The target is a BrnT family toxin from Acidobacteriota: MRFNYDKAKSERLRKKRGVGFEEVRELFYGPYYLDQILDEPEQWVAIGWVGAQLYSVVYEERTDENGLYYHLVTLWKATKAERLKYEEHS

The starting binder is a 117-residue nanobody: QLQLVESGGGLVQAGGSMRLSCAASGSISTIAMGWHRQAPGKQRELVAAIDEGWTYYDDSVKGRFTISRDNTKNTVYLQMNSLKVEDTAVYYCAREYSIAVGEAAYWGQGTQVTVSS

Predicted structure:
């Protein structure tokens, strides 16, 4: 899967929330819970592991000349409520 | 995406109380909802949020404001007590990405709250 994102935001998120977009890509290669949060633009929340910590990441599906890619919007360490959703559906 | 319509704003004297309502166009029982506010010349800030049994309050409103929801009416409330002039702002109901982050996915058009001394 190809990913795109704002690198400056990734650095701010890494300092504030523990990982940036570069690290959170790991989440998509393991088990994750998926839910749609926004219709226009279409946005999804994925909850899954990045190392030993559960994270939530918001992404959009986009297409270019080379096909489908995920544009990463924001991320955070999963809350207790989000962990329960992950556990109930994974 | 839900449509969010705020109501209940208006003019109130300092020390008074006011209750804001946010009617959602669909179920809110499993999502994080919140209230943000924007005072003149200030950035929008998260005031309170609710997700399942968890709540968050900004330090400036703890003990004075209470967020609640009625899942059968798809409505979120903000009860505001002991109002201060600095609480004057446009208040926006929002769907939060998460209770933990203060980033809203989308919000309504807002309702004006004015606290007079």
């Amino acid at each position: 899967m190809r990913f795109n994102y704002d690198k400056a935001k990734s650095e701010r998120l890494r300092k504030k929330r523990g990982v940036g977009f570069e690290e959170v890509r790991e989440l998509f290669y393991g088990p994750y819970y998926l839910d749609q949060i926004l219709d226009e633009p279409e946005q999804w929340v994925a909850i899954g592991w990045v190392g030993a910590q559960l994270y939530s990441v918001v992404y959009e599906e986009r297409t270019d000349e080379n096909g489908l890619y995920y544009h990463l919007v924001t991320l955070w360490k999963a809350t207790k409520a989000e962990r329960l959703k992950y556990e109930e559906h994974s | 995406q839900l449509q969010l319509v705020e109501s209940g704003g208006g003019l109130v004297q300092a020390g008074g109380s006011m209750r804001l309502s946010c009617a959602a166009s669909g179920s809110i029982s499993t999502i994080a909802m919140g209230w943000h506010r924007q005072a003149p010349g200030k950035q929008r800030e998260l005031v309170a949020a609710i997700d399942e049994g968890w709540t968050y309050y900004d330090d400036s409103v703890k003990g004075r404001f209470t967020i609640s929801r009625d899942n059968t009416k798809n409505t979120v409330y903000l009860q505001m007590n002991s109002l201060k002039v600095e609480d004057t702002a446009v208040y926006y109901c929002a769907r939060e990405y998460s209770i933990a982050v203060g980033e809203a996915a989308y919000w309504g058009q807002g309702t004006q709250v004015t606290v007079s001394s």

The site spans target strands carrying D35, I37, L38, Q43, V58 and W76, and a target helix carrying K80, A81, E82, L84 and K85. The nanobody's CDR3 loop lies mainly over the strands, while CDR1 and CDR2 face the helix. Numbering is sequential along each chain and follows no antibody scheme. All structures and binding effects here come from a prediction model, not from laboratory measurement. Each mutant alters the working design, meaning the best binder so far.

As far as binding the target goes, W54Y with Y97Q is predicted to be very detrimental. Binder W54 rests against target K80 and A81, while binder Y97 nestles among target I37, V58, T74 and W76 and hydrogen-bonds to Q43. Both replacements offer less nonpolar surface, but the mutant cannot be placed reliably, and either could be responsible.

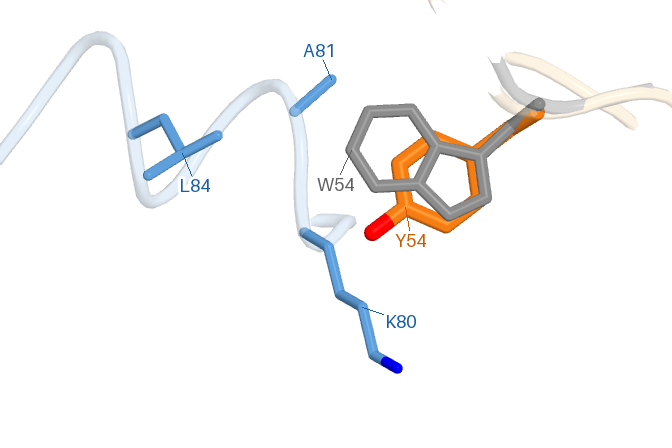
W54Y laid onto the earlier pose near target K80, A81 and L84, with the old side chain gray, the new one orange and target residues blue. The close-ups each come from a single predicted structure, whose polar contacts are dashed; the text follows the consensus of the predictions, so the two can differ.

If the binder receives S98R and E103T, it is expected to bind far less strongly. In CDR3, S98 hydrogen-bonds to target W76 and E82, and E103 forms salt bridges with target K9 and R17. No convincing complex emerges, perhaps because arginine crowds the first site or threonine lacks the charge for the second.

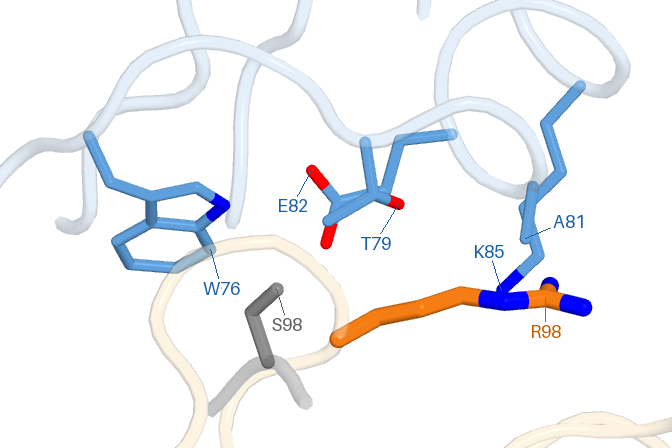
S98R laid onto the earlier pose near target W76, T79 and E82.

Modelling places V101L with E103L far below the working design. Binder V101 leans on target W76, where leucine needs more room. Leucine at binder position 103 can make neither the salt bridges nor the hydrogen bond to target T74. The mutant's placement is too uncertain to separate these explanations.

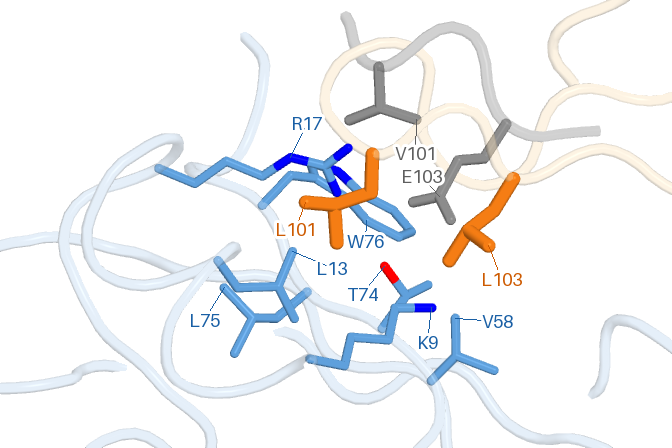
V101L and E103L laid onto the earlier pose near target K9, R17, T74 and W76.

If R95F and E103L go ahead, the working design is predicted to remain much the better binder. In CDR3, R95 lies against target I37. The pair trades charged side chains for greasy ones and yields no dependable pose, so extra hydrophobicity alone seems insufficient here.

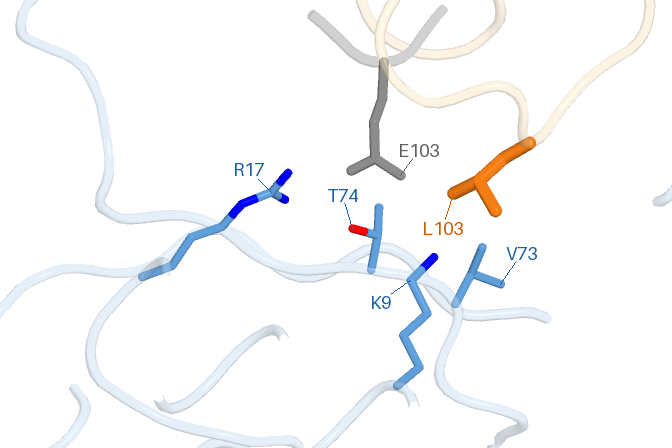
E103L laid onto the earlier pose near target K9, R17 and T74.

Checked in silico, Y97G looks like a large downgrade. Glycine removes the ring lying among target I37, V58 and W76, along with the hydroxyl available to target Q43, and may also loosen CDR3. This change alone is enough to leave the binder without a credible placement.

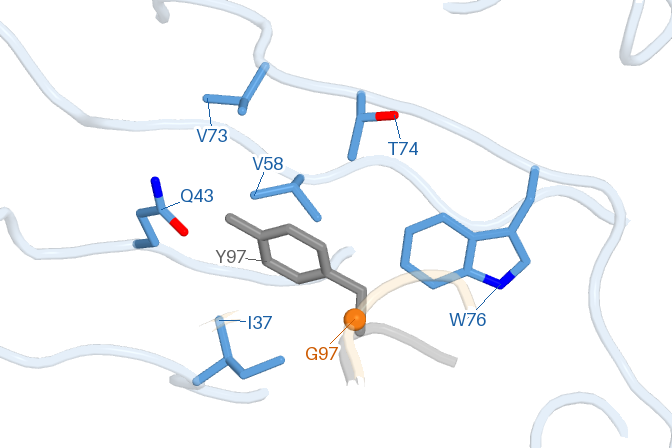
Y97G laid onto the earlier pose near target I37, Q43, V58 and W76.

Modelling E52I with S98Y suggests much poorer binding. Binder E52, in CDR2, only grazes target A81, whereas S98 sits closely against target W76. A bulky ring at position 98 is a plausible cause, though no reliable complex is available to confirm it.

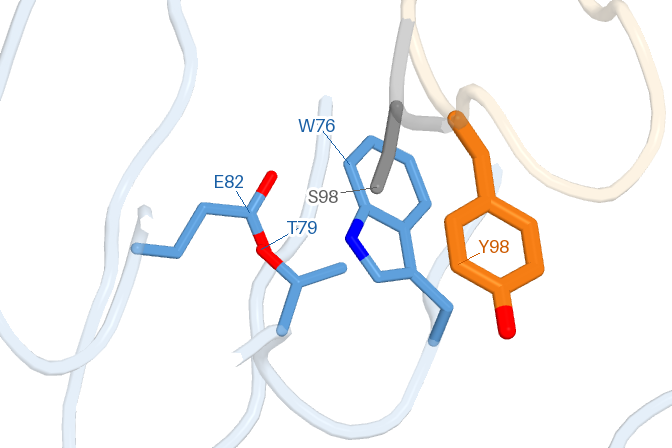
S98Y beside target W76, T79 and E82.

For binding the target, T30V with E52I is predicted to be beneficial. Binder position 30 keeps its hydrogen bond to target K85, which uses the binder's backbone. I52 now packs against that lysine, and removing an acid near target E82 may help too, although neither change is tested alone. Binder Q1 and A105 lose their packing on target D39 and I37, respectively. This mutant becomes the working design.

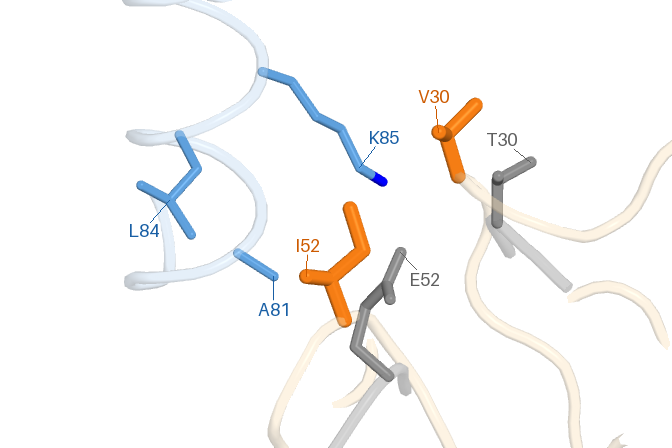
E52I and T30V beside target A81, L84 and K85.

With I52L and A100S, the binder is expected to hold the target less strongly. It adopts a different pose: L52 leaves target K85 and merely brushes K9, R17 and T74, while binder position 100 moves from the fringe of target W76 and T79 toward D6 and A8. The contacts do not explain why such modest changes move it.

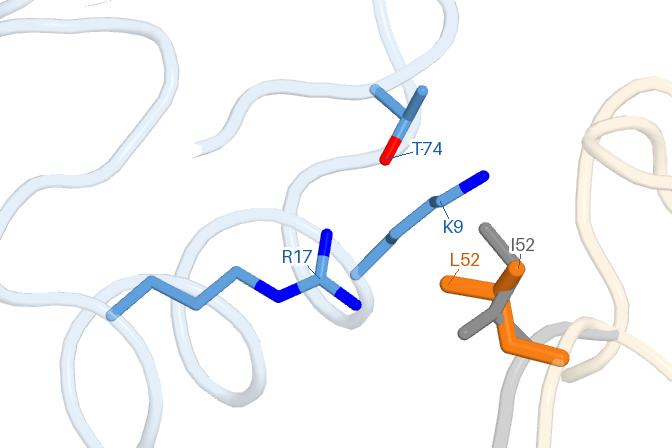
I52L near target K9, R17 and T74, with the old binder laid onto the new pose.

The prediction puts S98D far below the working design. Serine can donate a hydrogen bond to target E82, whereas aspartate brings a larger, negative group toward that acid and the ring of target W76. Crowding or repulsion could explain why no trustworthy pose remains.

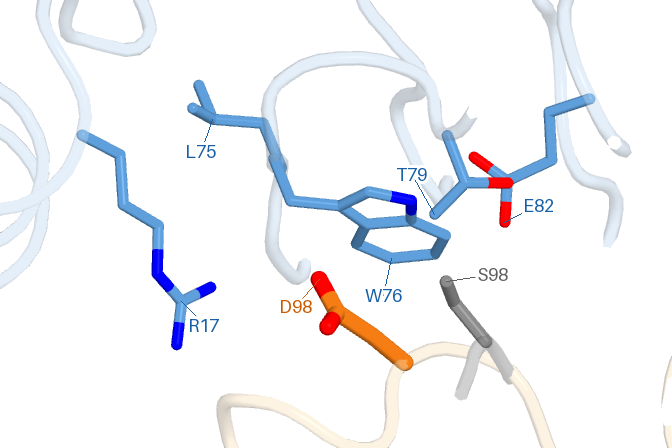
S98D laid onto the earlier pose near target W76, T79 and E82.

If I31M and I52E are made, the working design is expected to stay the better binder. Binder I31 only skims target D35 and K85, and neither new side chain holds a steady contact. Losing the packing of I52 on target K85 is a likely cost, even though binder E103 gains bonds to target R17 and T74.

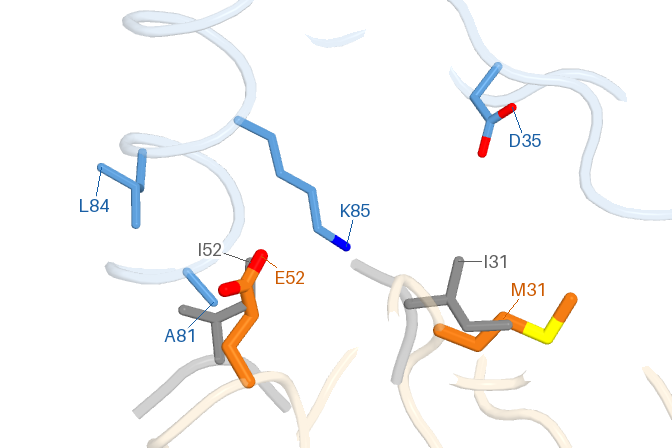
I52E and I31M near target D35, A81, L84 and K85.

In silico, R95L with V101F looks like a severe downgrade. In the working design, R95 forms a salt bridge with target D35, which leucine cannot keep. Phenylalanine may also be too large for valine's place against target W76. The resulting complex is too uncertain to show which matters more.

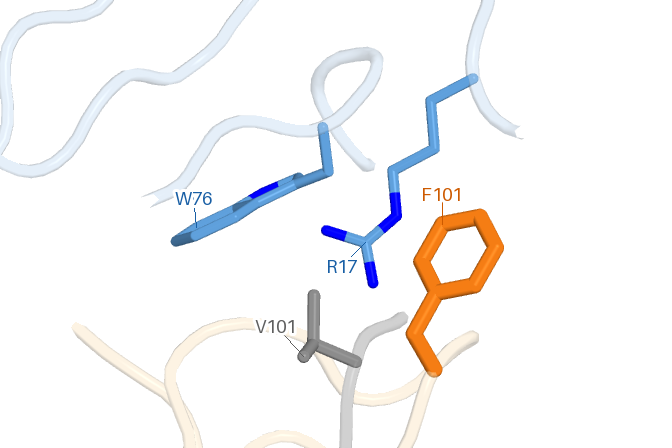
V101F beside target R17 and W76.

Modelling W54E suggests better binding to the target. The CDR2 tryptophan rests on target K80, while glutamate instead hydrogen-bonds to the backbone of target A81. An acid probably suits this spot because the start of a helix exposes backbone NH groups, here with a lysine nearby. E54 joins V30 and I52 in the working design.

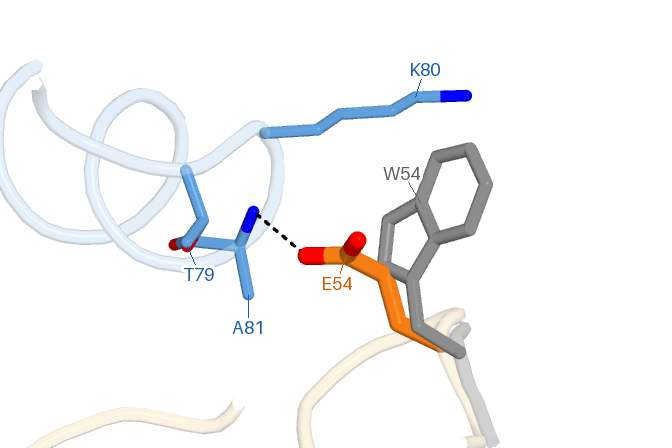
W54E beside target T79, K80 and A81.

As far as predicted binding goes, R95T with Y97L is highly detrimental. Threonine cannot form arginine's salt bridge to target D35, and leucine, though hydrophobic, lacks tyrosine's flat ring and its hydrogen bond to target Q43. Either loss might account for the absence of a settled pose.

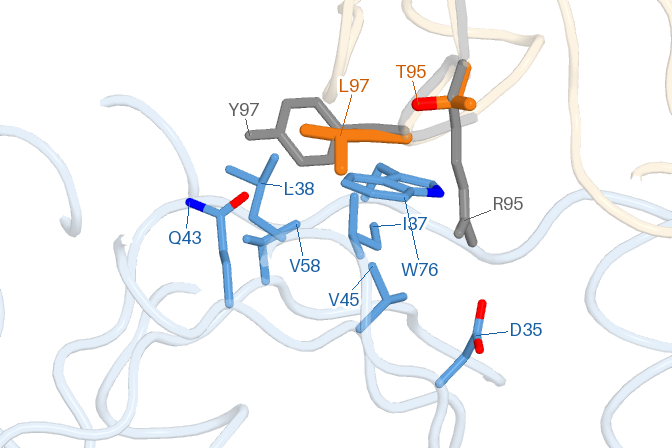
Y97L and R95T laid onto the earlier pose near target D35, I37, Q43 and W76.

If the binder takes V30N and A100E, it is predicted to bind less strongly. N30 retains the backbone hydrogen bond to target K85. Binder A100 scarcely reaches target T79, and E100 finds no lasting partner, so it may add charge for no return. Binder Q1 also loses its backbone hydrogen bond to target D39.

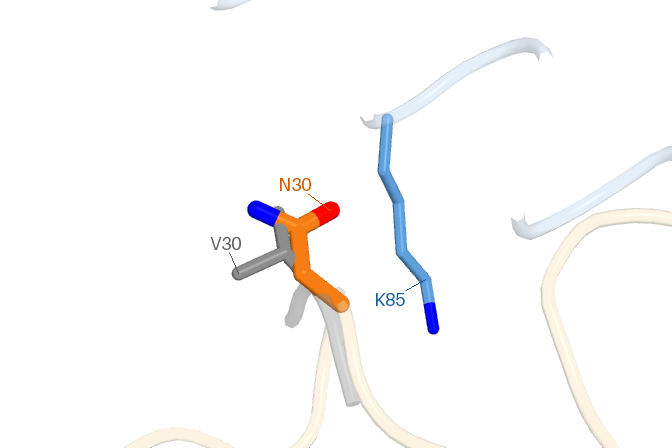
V30N beside target K85.

Computation ranks R95L with Y106R far below the working design. Binder Y106 normally covers target I37 and L38. In the mutant's shifted pose, R106 hydrogen-bonds to the backbone of target E40, and L95 meets target L38 with no bridge to D35. Binder D51 and I52 both let go of target K85, and the salt bridges gained by binder E103 apparently cannot compensate.

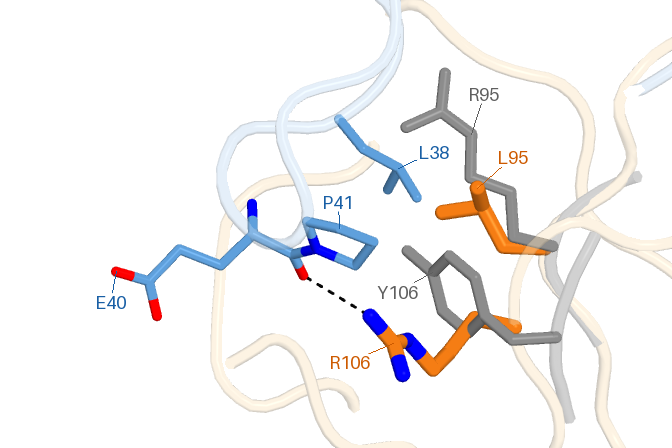
Y106R and R95L near target L38, E40 and P41, with the old binder laid onto the new pose.

Should S98K go ahead, the working design is predicted to be the better binder by far. Lysine might seem a natural partner for target E82, yet no reliable complex forms. Since both charges fare badly at binder position 98, small size probably matters beside target W76.

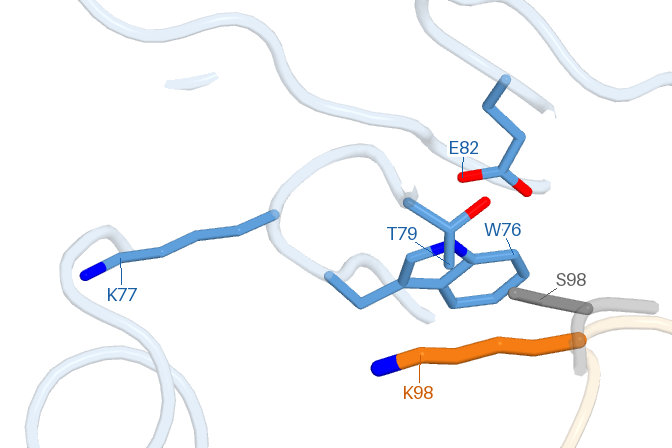
S98K beside target W76, K77, T79 and E82.

Checked computationally, D51S with A100E looks like a downgrade. Binder D51 sits near the like charge of target E82, but it also touches A81 and forms a salt bridge with K85. Serine keeps neither contact, and binder V30, I52 and E54 lose their hold on the helix too. E100 now packs against target T79 and binder E103 gains salt bridges, seemingly too little in exchange.

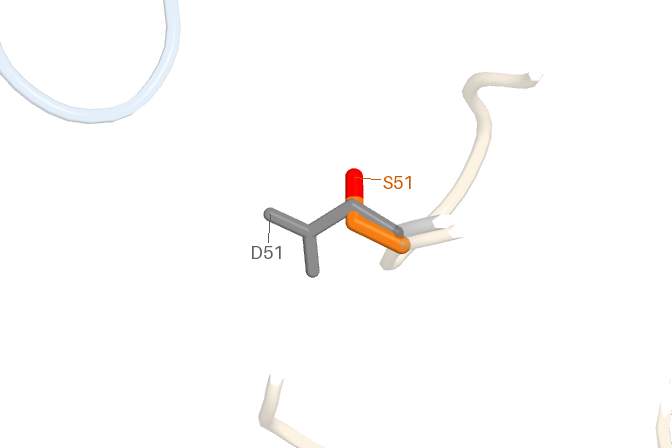
D51S with the old binder laid onto the new pose and no target residue close enough to draw.

Modelling V30N with I52L suggests stronger binding. N30 keeps the backbone hydrogen bond to target K85, while L52 extends its packing from that lysine to target A81 and L84. Binder E54 also settles against target K80, and binder R95 gains a hydrogen bond to the backbone of target Q36. Both changes are kept. Each fares worse in an earlier pairing with a change at binder A100, which casts suspicion on those partners without proving the case.

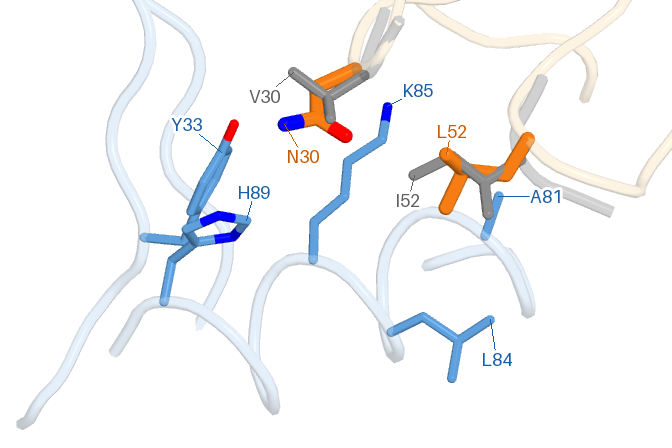
I52L and V30N beside target Y33, A81, L84, K85 and H89.

The best design overall carries T30N, E52L and W54E, and is predicted to bind far better than the start: QLQLVESGGGLVQAGGSMRLSCAASGSISNIAMGWHRQAPGKQRELVAAIDLGETYYDDSVKGRFTISRDNTKNTVYLQMNSLKVEDTAVYYCAREYSIAVGEAAYWGQGTQVTVSS

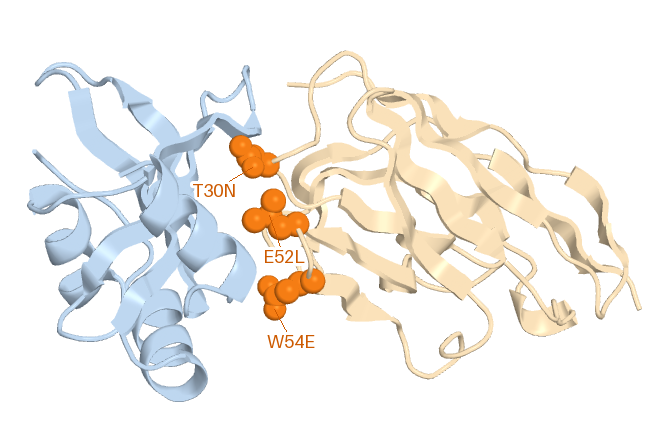
The whole final complex, with the target pale blue, the binder pale orange and side chains that differ from the start as orange spheres.

On the target's strands, the predictions favor an aromatic, hydrogen-bonding Y97 and a small, neutral, polar S98 in the binder, both supported by single changes. Paired changes give less direct support for keeping binder R95 opposite target D35, a compact V101 on target W76, and Y106 over target I37 and L38. Every mutant replacing binder E103 fares badly, but each carries another change and E103 makes no steady contact in the final complex, so its role stays uncertain.

On the target's helix, the predictions favor an acid at binder position 51 for target K85, an aliphatic side chain at 52 against target A81, L84 and K85, and glutamate at 54 where the helix begins. Binder position 30 bonds through its backbone and keeps that bond with varied side chains. The predictions argue against bulk or charge at binder position 98, removing the ring at 97, giving up the salt bridges at 51 and 95, and, more tentatively, replacing the small alanine at 100.